# Substitutions in a nanobody designed against an OmdA domain containing protein

The target was an OmdA domain containing protein.

Target sequence: MASDALPTVEFTNARELRMWLEKHHTNSSGLWIRIFKKNAGIPSVTFEEVLDEGLCFGWSESMRRGYDKVSYLQRFTPRKSPGTQSARNLARAKALTDEGKMKPAGLSALGLK

Starting nanobody, numbered sequentially along the chain: QWQLVESGGGLVQAGGSLRLSCTASGFDFSLRMMGWYRQTAGNEREWVAFIDPDGKTYYADSVKGRFTISRDNAKNTVYLQMNSLKPEDTAVYYCATRGYVILDRPSWGQGTPVTVSS

A model of the two together, with the target as the first chain:
Amino acid sequence: MASDALPTVEFTNARELRMWLEKHHTNSSGLWIRIFKKNAGIPSVTFEEVLDEGLCFGWSESMRRGYDKVSYLQRFTPRKSPGTQSARNLARAKALTDEGKMKPAGLSALGLK
Amino acid sequence: QWQLVESGGGLVQAGGSLRLSCTASGFDFSLRMMGWYRQTAGNEREWVAFIDPDGKTYYADSVKGRFTISRDNAKNTVYLQMNSLKPEDTAVYYCATRGYVILDRPSWGQGTPVTVSS
Repeated sequence: MASDALPTVEFTNARELRMWLEKHHTNSSGLWIRIFKKNAGIPSVTFEEVLDEGLCFGWSESMRRGYDKVSYLQRFTPRKSPGTQSARNLARAKALTDEGKMKPAGLSALGLK
Repeated sequence: QWQLVESGGGLVQAGGSLRLSCTASGFDFSLRMMGWYRQTAGNEREWVAFIDPDGKTYYADSVKGRFTISRDNAKNTVYLQMNSLKPEDTAVYYCATRGYVILDRPSWGQGTPVTVSS
């Protein structure tokens, strides 16, 4: 129920999502991100980009909800507790660190600092 | 505070035309993708047409060839020319900007109703 009250947002690319997270990752309880499928013909952040930015800022994806024939909603919220992370997530976090993209909040959420 | 004010809606016969306008304030209009969603009662908003700062246009399949979006950055205004209207185009049309700041303020206007009668 609380997640249904979250605002629905669109980002046209990963940079817009990152800019939003830089301002809001500590003061927002979450978003439903409307993601347009590749063949929709309009610019959109991708699911893979949402995953990456989530790792960087300590946010996670969860429930996905249908929206229309060309888009869906992805629930995206702050990670509530640090904990055991999958080998995939830890490997991806290392890659993002090497690219200079990881933030202290992401490392903390993974239990690494 | 961001404001988006739509106008130009109304009642029109199938096959007719309407031109919607939306005037924006409170943000740098020339740097943002602007456009239109529409919504019928009980349904989620669907995208209709958008135009980016460089003038590239995007149309939903349902309106391609019938609708034309344009912008006038000097007037902070986006336009939607709607030709060959069908009853299925009946909806409330919302001016919108796309981008990361949708959450903090309405990134939608109040809407302008369009009714297309058969």

All structures here were modeled, and every effect on binding is a prediction drawn from them, not a measurement.

Mutant 1. The starting nanobody served as the reference for changing tyrosine 58 to proline in CDR2, with glycine 99 to leucine and tyrosine 100 to leucine in CDR3. The result was a predicted loss. Neither nanobody could be placed reliably on the target, so contacts could not explain the difference, and the reference was kept.

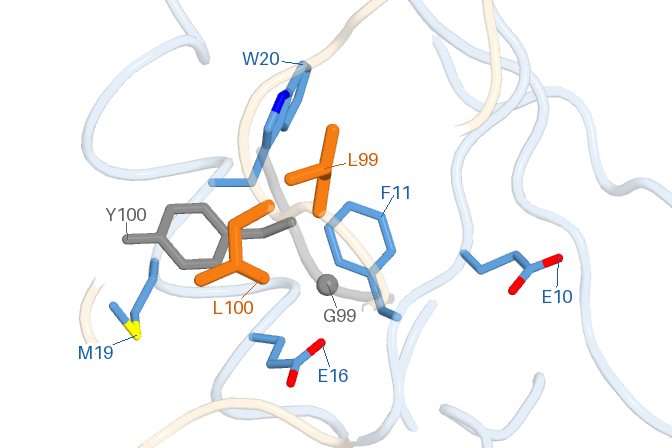
Tyrosine 100 to leucine and glycine 99 to leucine, with old side chains gray, new ones orange, and target Glu10, Phe11, Glu16, Met19 and Trp20 blue. Throughout, dashed lines are the polar contacts of just the one model drawn; a bond that most other predictions lack is treated as absent in the text.

Mutant 2. Tyrosine 58 to valine, glycine 99 to tyrosine and, further along CDR3, leucine 103 to methionine were together predicted to impair binding. The binding geometry remained uncertain, and no single substitution could be blamed.

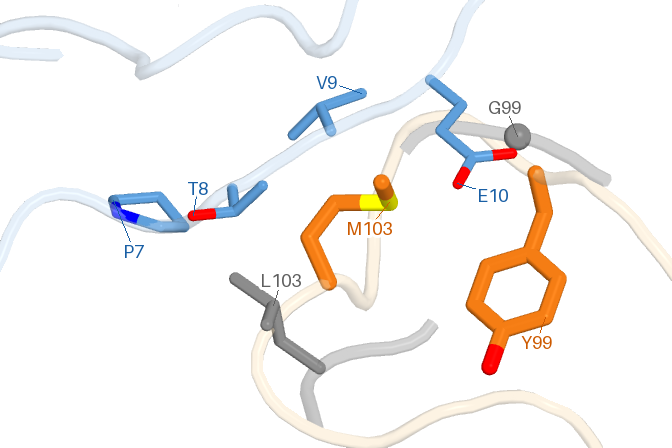
Leucine 103 to methionine and glycine 99 to tyrosine near target Pro7 through Glu10, with the reference overlaid on the mutant's pose.

Mutant 3. With glycine 99 to proline alone, predicted binding was essentially unchanged. The model did now locate the loop, with Pro99 resting against target Glu16 and Met19. Proline restricts a backbone that glycine leaves flexible, which may have helped define the pose, but it brought no clear advantage and was not carried forward.

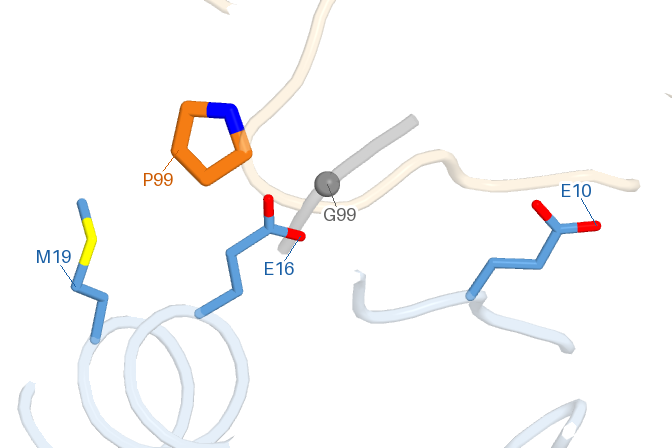
Glycine 99 to proline, with target Glu10, Glu16 and Met19.

Mutant 4. Phenylalanine 50 to isoleucine in CDR2 was combined with arginine 98 to tryptophan and leucine 103 to arginine in CDR3. Predicted binding was reduced. The set moved a positive charge along CDR3 and redistributed hydrophobic bulk, but without a dependable pose before or after, the cause stayed unresolved.

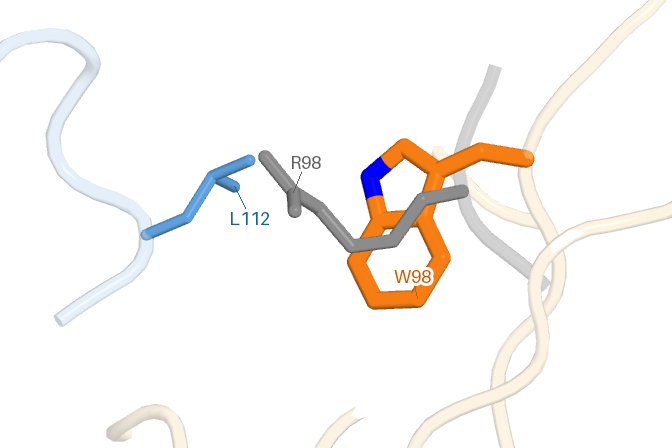
Arginine 98 to tryptophan near target Leu112, with the reference overlaid on the mutant's pose.

Mutant 5. The combination of tyrosine 58 to tryptophan, arginine 98 to asparagine and tyrosine 100 to tryptophan was predicted to be damaging. Larger aromatic rings offer more surface to bury, yet this mutant found no well-defined place on the target either. The starting nanobody remained the reference.

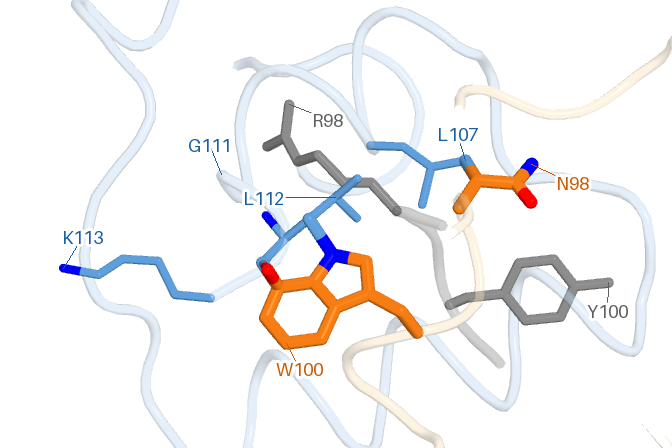
Tyrosine 100 to tryptophan and arginine 98 to asparagine near target Leu107, Gly111, Leu112 and Lys113, with the reference overlaid on the mutant's pose.

Mutant 6. Changing proline 53 to serine in CDR2 was predicted to improve binding. The nanobody now took up a defined position, although Ser53 itself made no consistent contact with the target. The benefit was therefore probably indirect: removing the proline ring may have let CDR2 settle into a shape that suited neighboring residues. This mutant became the reference.

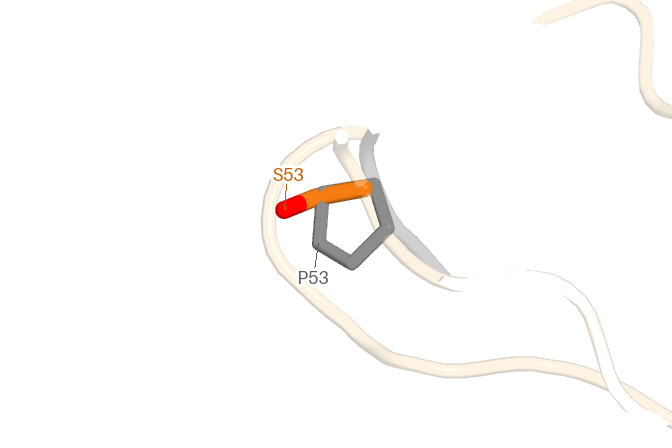
Proline 53 to serine, with no target residue near enough to be drawn.

Mutant 7. Arginine 98 to serine, made on the new reference, gave a large predicted loss. Arg98 had formed a salt bridge with target Glu10, lain against target Thr12 and Ile42, and hydrogen-bonded to the backbone of target Pro43. Serine is short and uncharged, so it presumably could replace neither the reach nor the charge pairing, and the pose became uncertain.

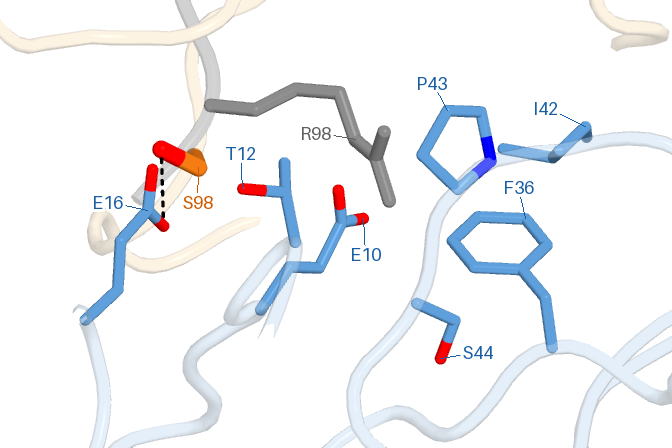
Arginine 98 to serine, with target residues including Glu10, Thr12, Ile42 and Pro43.

Mutant 8. Glycine 99 to tyrosine was predicted to impair binding severely. Gly99 had only grazed target Glu10 and Glu16, and the mutant could no longer be placed reliably. Light contact need not mean spare room: a bulky ring may have crowded the target or distorted the loop beside the nanobody's Arg98.

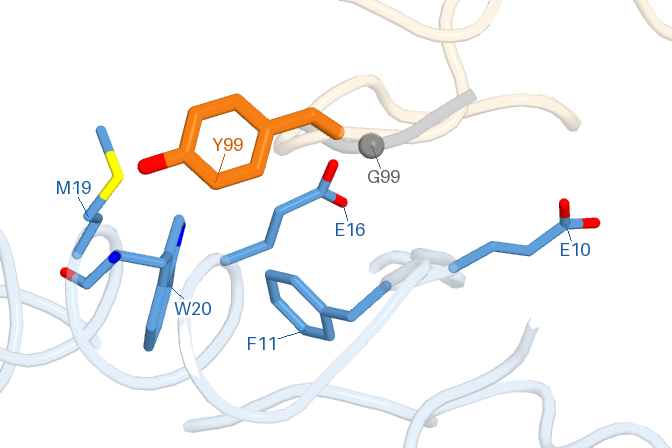
Glycine 99 to tyrosine, with target Glu10, Phe11, Glu16, Met19 and Trp20.

Mutant 9. Aspartate 52 to serine in CDR2 was joined by glycine 99 to proline and tyrosine 100 to lysine, and predicted binding was greatly reduced. Asp52 had made no lasting target contact, whereas Tyr100 had sat on a hydrophobic patch formed by target Phe11, Met19 and Trp20. The mutant had no settled pose. Losing that aromatic packing might have contributed, as might a change in CDR2 shape, but the effects could not be separated.

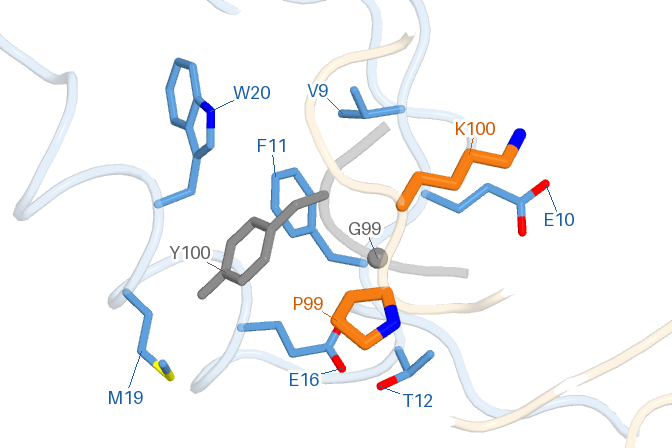
Tyrosine 100 to lysine and glycine 99 to proline, overlaid on the reference pose near target Glu10, Phe11, Met19 and Trp20.

Mutant 10. On its own, tyrosine 58 to serine was predicted to be highly damaging. Tyr58 had leaned on target Pro43, and without it the complex was poorly defined. Aromatic rings pack well against proline, and serine retains only a hydroxyl on a short stalk, suggesting that the ring mattered.

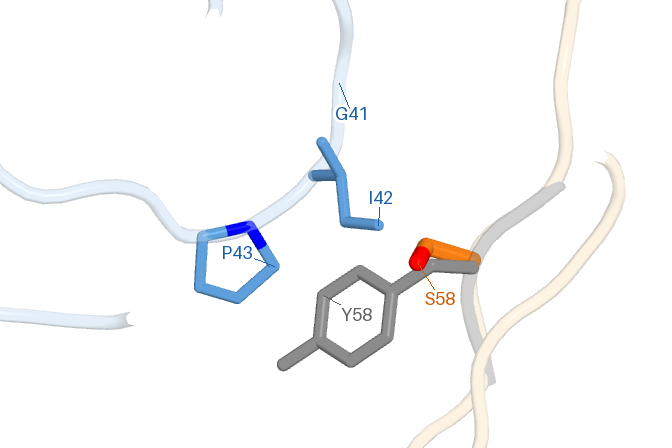
Tyrosine 58 to serine, overlaid on the reference pose beside target Gly41, Ile42 and Pro43.

Mutant 11. Reverting serine 53 to proline, together with glycine 99 to proline and tyrosine 100 to lysine, produced a large predicted loss. The mutant gave up the Tyr100 ring that had covered the target's hydrophobic patch, and no reliable arrangement emerged. It also undid the helpful substitution of mutant 6, a plausible contributor that was not isolated here.

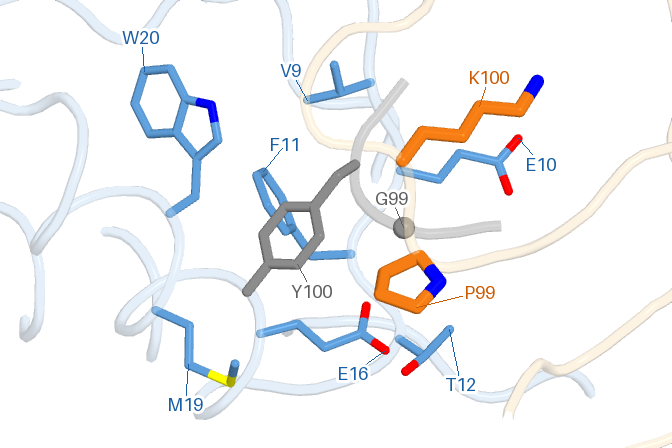
Tyrosine 100 to lysine and glycine 99 to proline, superimposed on the reference pose with target Glu10, Phe11, Glu16, Met19 and Trp20.

Mutant 12. Glycine 99 to proline and tyrosine 100 to lysine were combined with proline 106 to alanine, all in CDR3. The outcome was a large predicted gain, and the pose shifted. Pro99 nestled against target Phe11 and Glu16, while Lys100 exchanged the tyrosine's hydrophobic contacts for a backbone-to-backbone hydrogen bond with target Glu10. Elsewhere in the nanobody, Ile102 gained packing and a similar backbone bond with target Thr8, and Met33 met target Thr12. This pattern suggested that CDR3 now lay alongside the target chain much like a paired strand. Position 106 had no consistent contact before or after, but removing its proline may have let the loop realign. Mutants 9 and 11 shared the other two substitutions, so context evidently mattered, although their CDR2 changes prevented crediting Ala106 alone. All three substitutions joined Ser53 in the new reference.

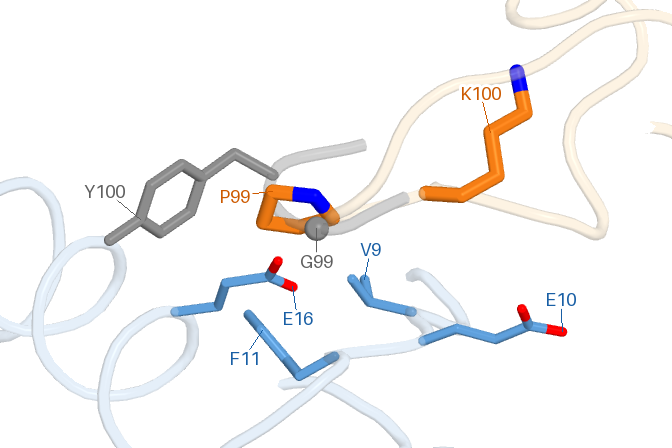
Tyrosine 100 to lysine and glycine 99 to proline near target Val9, Glu10, Phe11 and Glu16, with the mutant's parent overlaid on its pose.

Mutant 13. Tyrosine 58 to leucine, arginine 98 to glutamate and leucine 103 to asparagine were predicted to impair binding greatly. In the reference, Tyr58 touched target Ile42 and Pro43, Arg98 paired with target Glu10, and Leu103 rested on target Thr8 and Tyr67. The mutant lacked a trustworthy pose. Repulsion between the new glutamate and target Glu10 was a likely factor, though either of the other substitutions could also have cost packing.

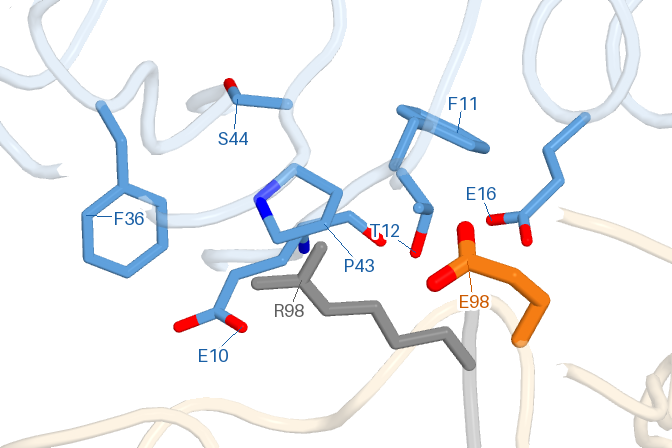
Arginine 98 to glutamate, with target residues including Glu10, Thr12, Glu16 and Pro43.

Mutant 14. Leucine 103 to histidine led to a predicted loss. His103 kept the contacts with target Thr8 and Tyr67, and both it and the nanobody's Glu44 gained hydrogen bonds to that tyrosine. Arg98 also added packing against target Glu10. However, the nanobody's Trp47 parted from target Phe36, and its Tyr58 from target Ile42. The new polar bonds apparently did not repay the lost hydrophobic packing, and leucine was retained.

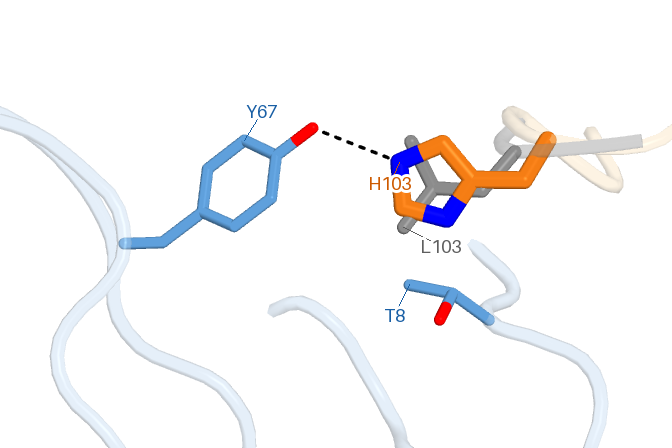
Leucine 103 to histidine, with target Thr8 and Tyr67.

Mutant 15. After a change of proline 99 to arginine, predicted binding was sharply reduced. Pro99 had fitted against target Phe11 and Glu16, whereas the mutant's position was unresolved. Although target glutamates lay nearby, arginine fared poorly, as tyrosine had in mutant 8, suggesting that this site had little room for a large side chain.

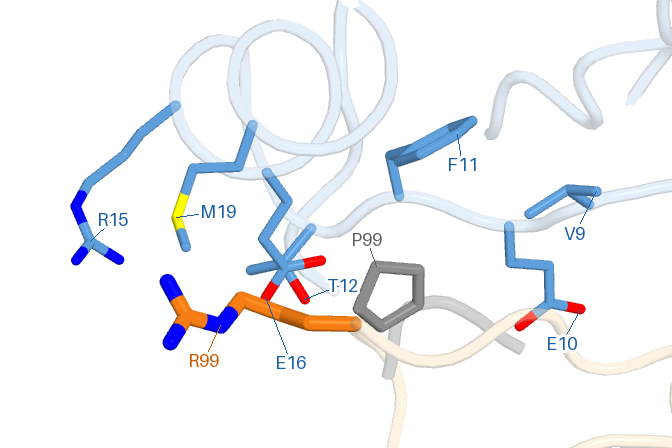
Proline 99 to arginine, overlaid on the reference pose near target Glu10, Phe11, Arg15 and Glu16.

Mutant 16. Tyrosine 58 to glutamate was predicted to be very damaging. The ring had covered target Ile42 and Pro43, and no dependable pose survived its replacement. A carboxylate is costly to bury against nonpolar groups, so the result supported the inference from mutant 10 that this surface favored an aromatic partner.

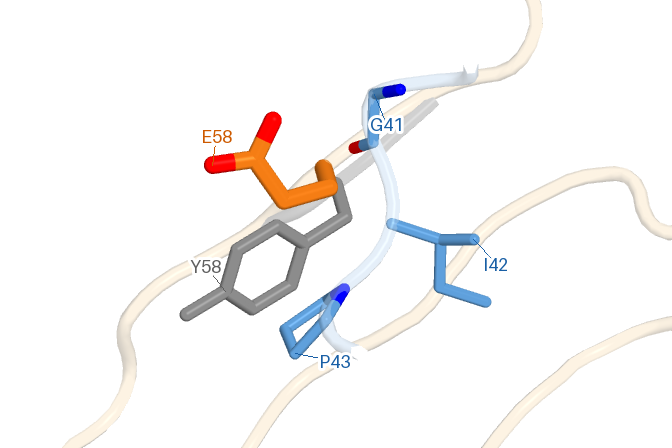
Tyrosine 58 to glutamate, overlaid on the reference pose beside target Gly41, Ile42 and Pro43.

The best design overall was mutant 12, carrying proline 53 to serine, glycine 99 to proline, tyrosine 100 to lysine and proline 106 to alanine. It showed a large predicted gain over the starting nanobody, and its interface was modeled with confidence.

Final sequence: QWQLVESGGGLVQAGGSLRLSCTASGFDFSLRMMGWYRQTAGNEREWVAFIDSDGKTYYADSVKGRFTISRDNAKNTVYLQMNSLKPEDTAVYYCATRPKVILDRASWGQGTPVTVSS

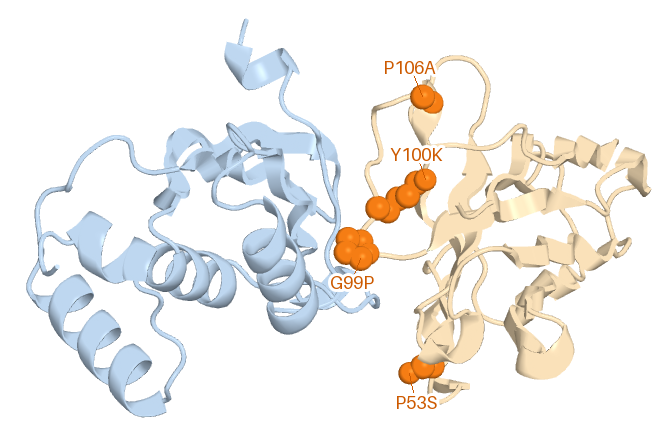
The final complex, with the target pale blue, the nanobody pale orange, and side chains that differ from the start as orange spheres.

Taken together, the predictions favored a binder whose CDR3 backbone paired with target Thr8 and Glu10, through positions 102 and 100 respectively. They favored a long, positive arginine at 98 to meet target Glu10, which also hydrogen-bonded to the nanobody's Tyr37. Position 99 suited a compact residue, proline in the best design. Lysine at 100 bonded through its backbone, so a need for its charge was not established.

Around this core, the models favored aromatic and hydrophobic packing. The nanobody's Trp47, Phe50 and Tyr58 covered target Phe36 and the loop from Gly41 to Pro43, Met33 lay on target Thr12 and Pro43, and Leu103 met target Thr8 and Tyr67. Away from the contacts, serine was preferred to proline at 53, and alanine at 106 belonged to the best combination. The predictions argued against shortening Arg98 or reversing its charge, bulky residues at 99, small polar or acidic residues at 58, and added hydrogen bonds at 103 that came at the expense of packing elsewhere.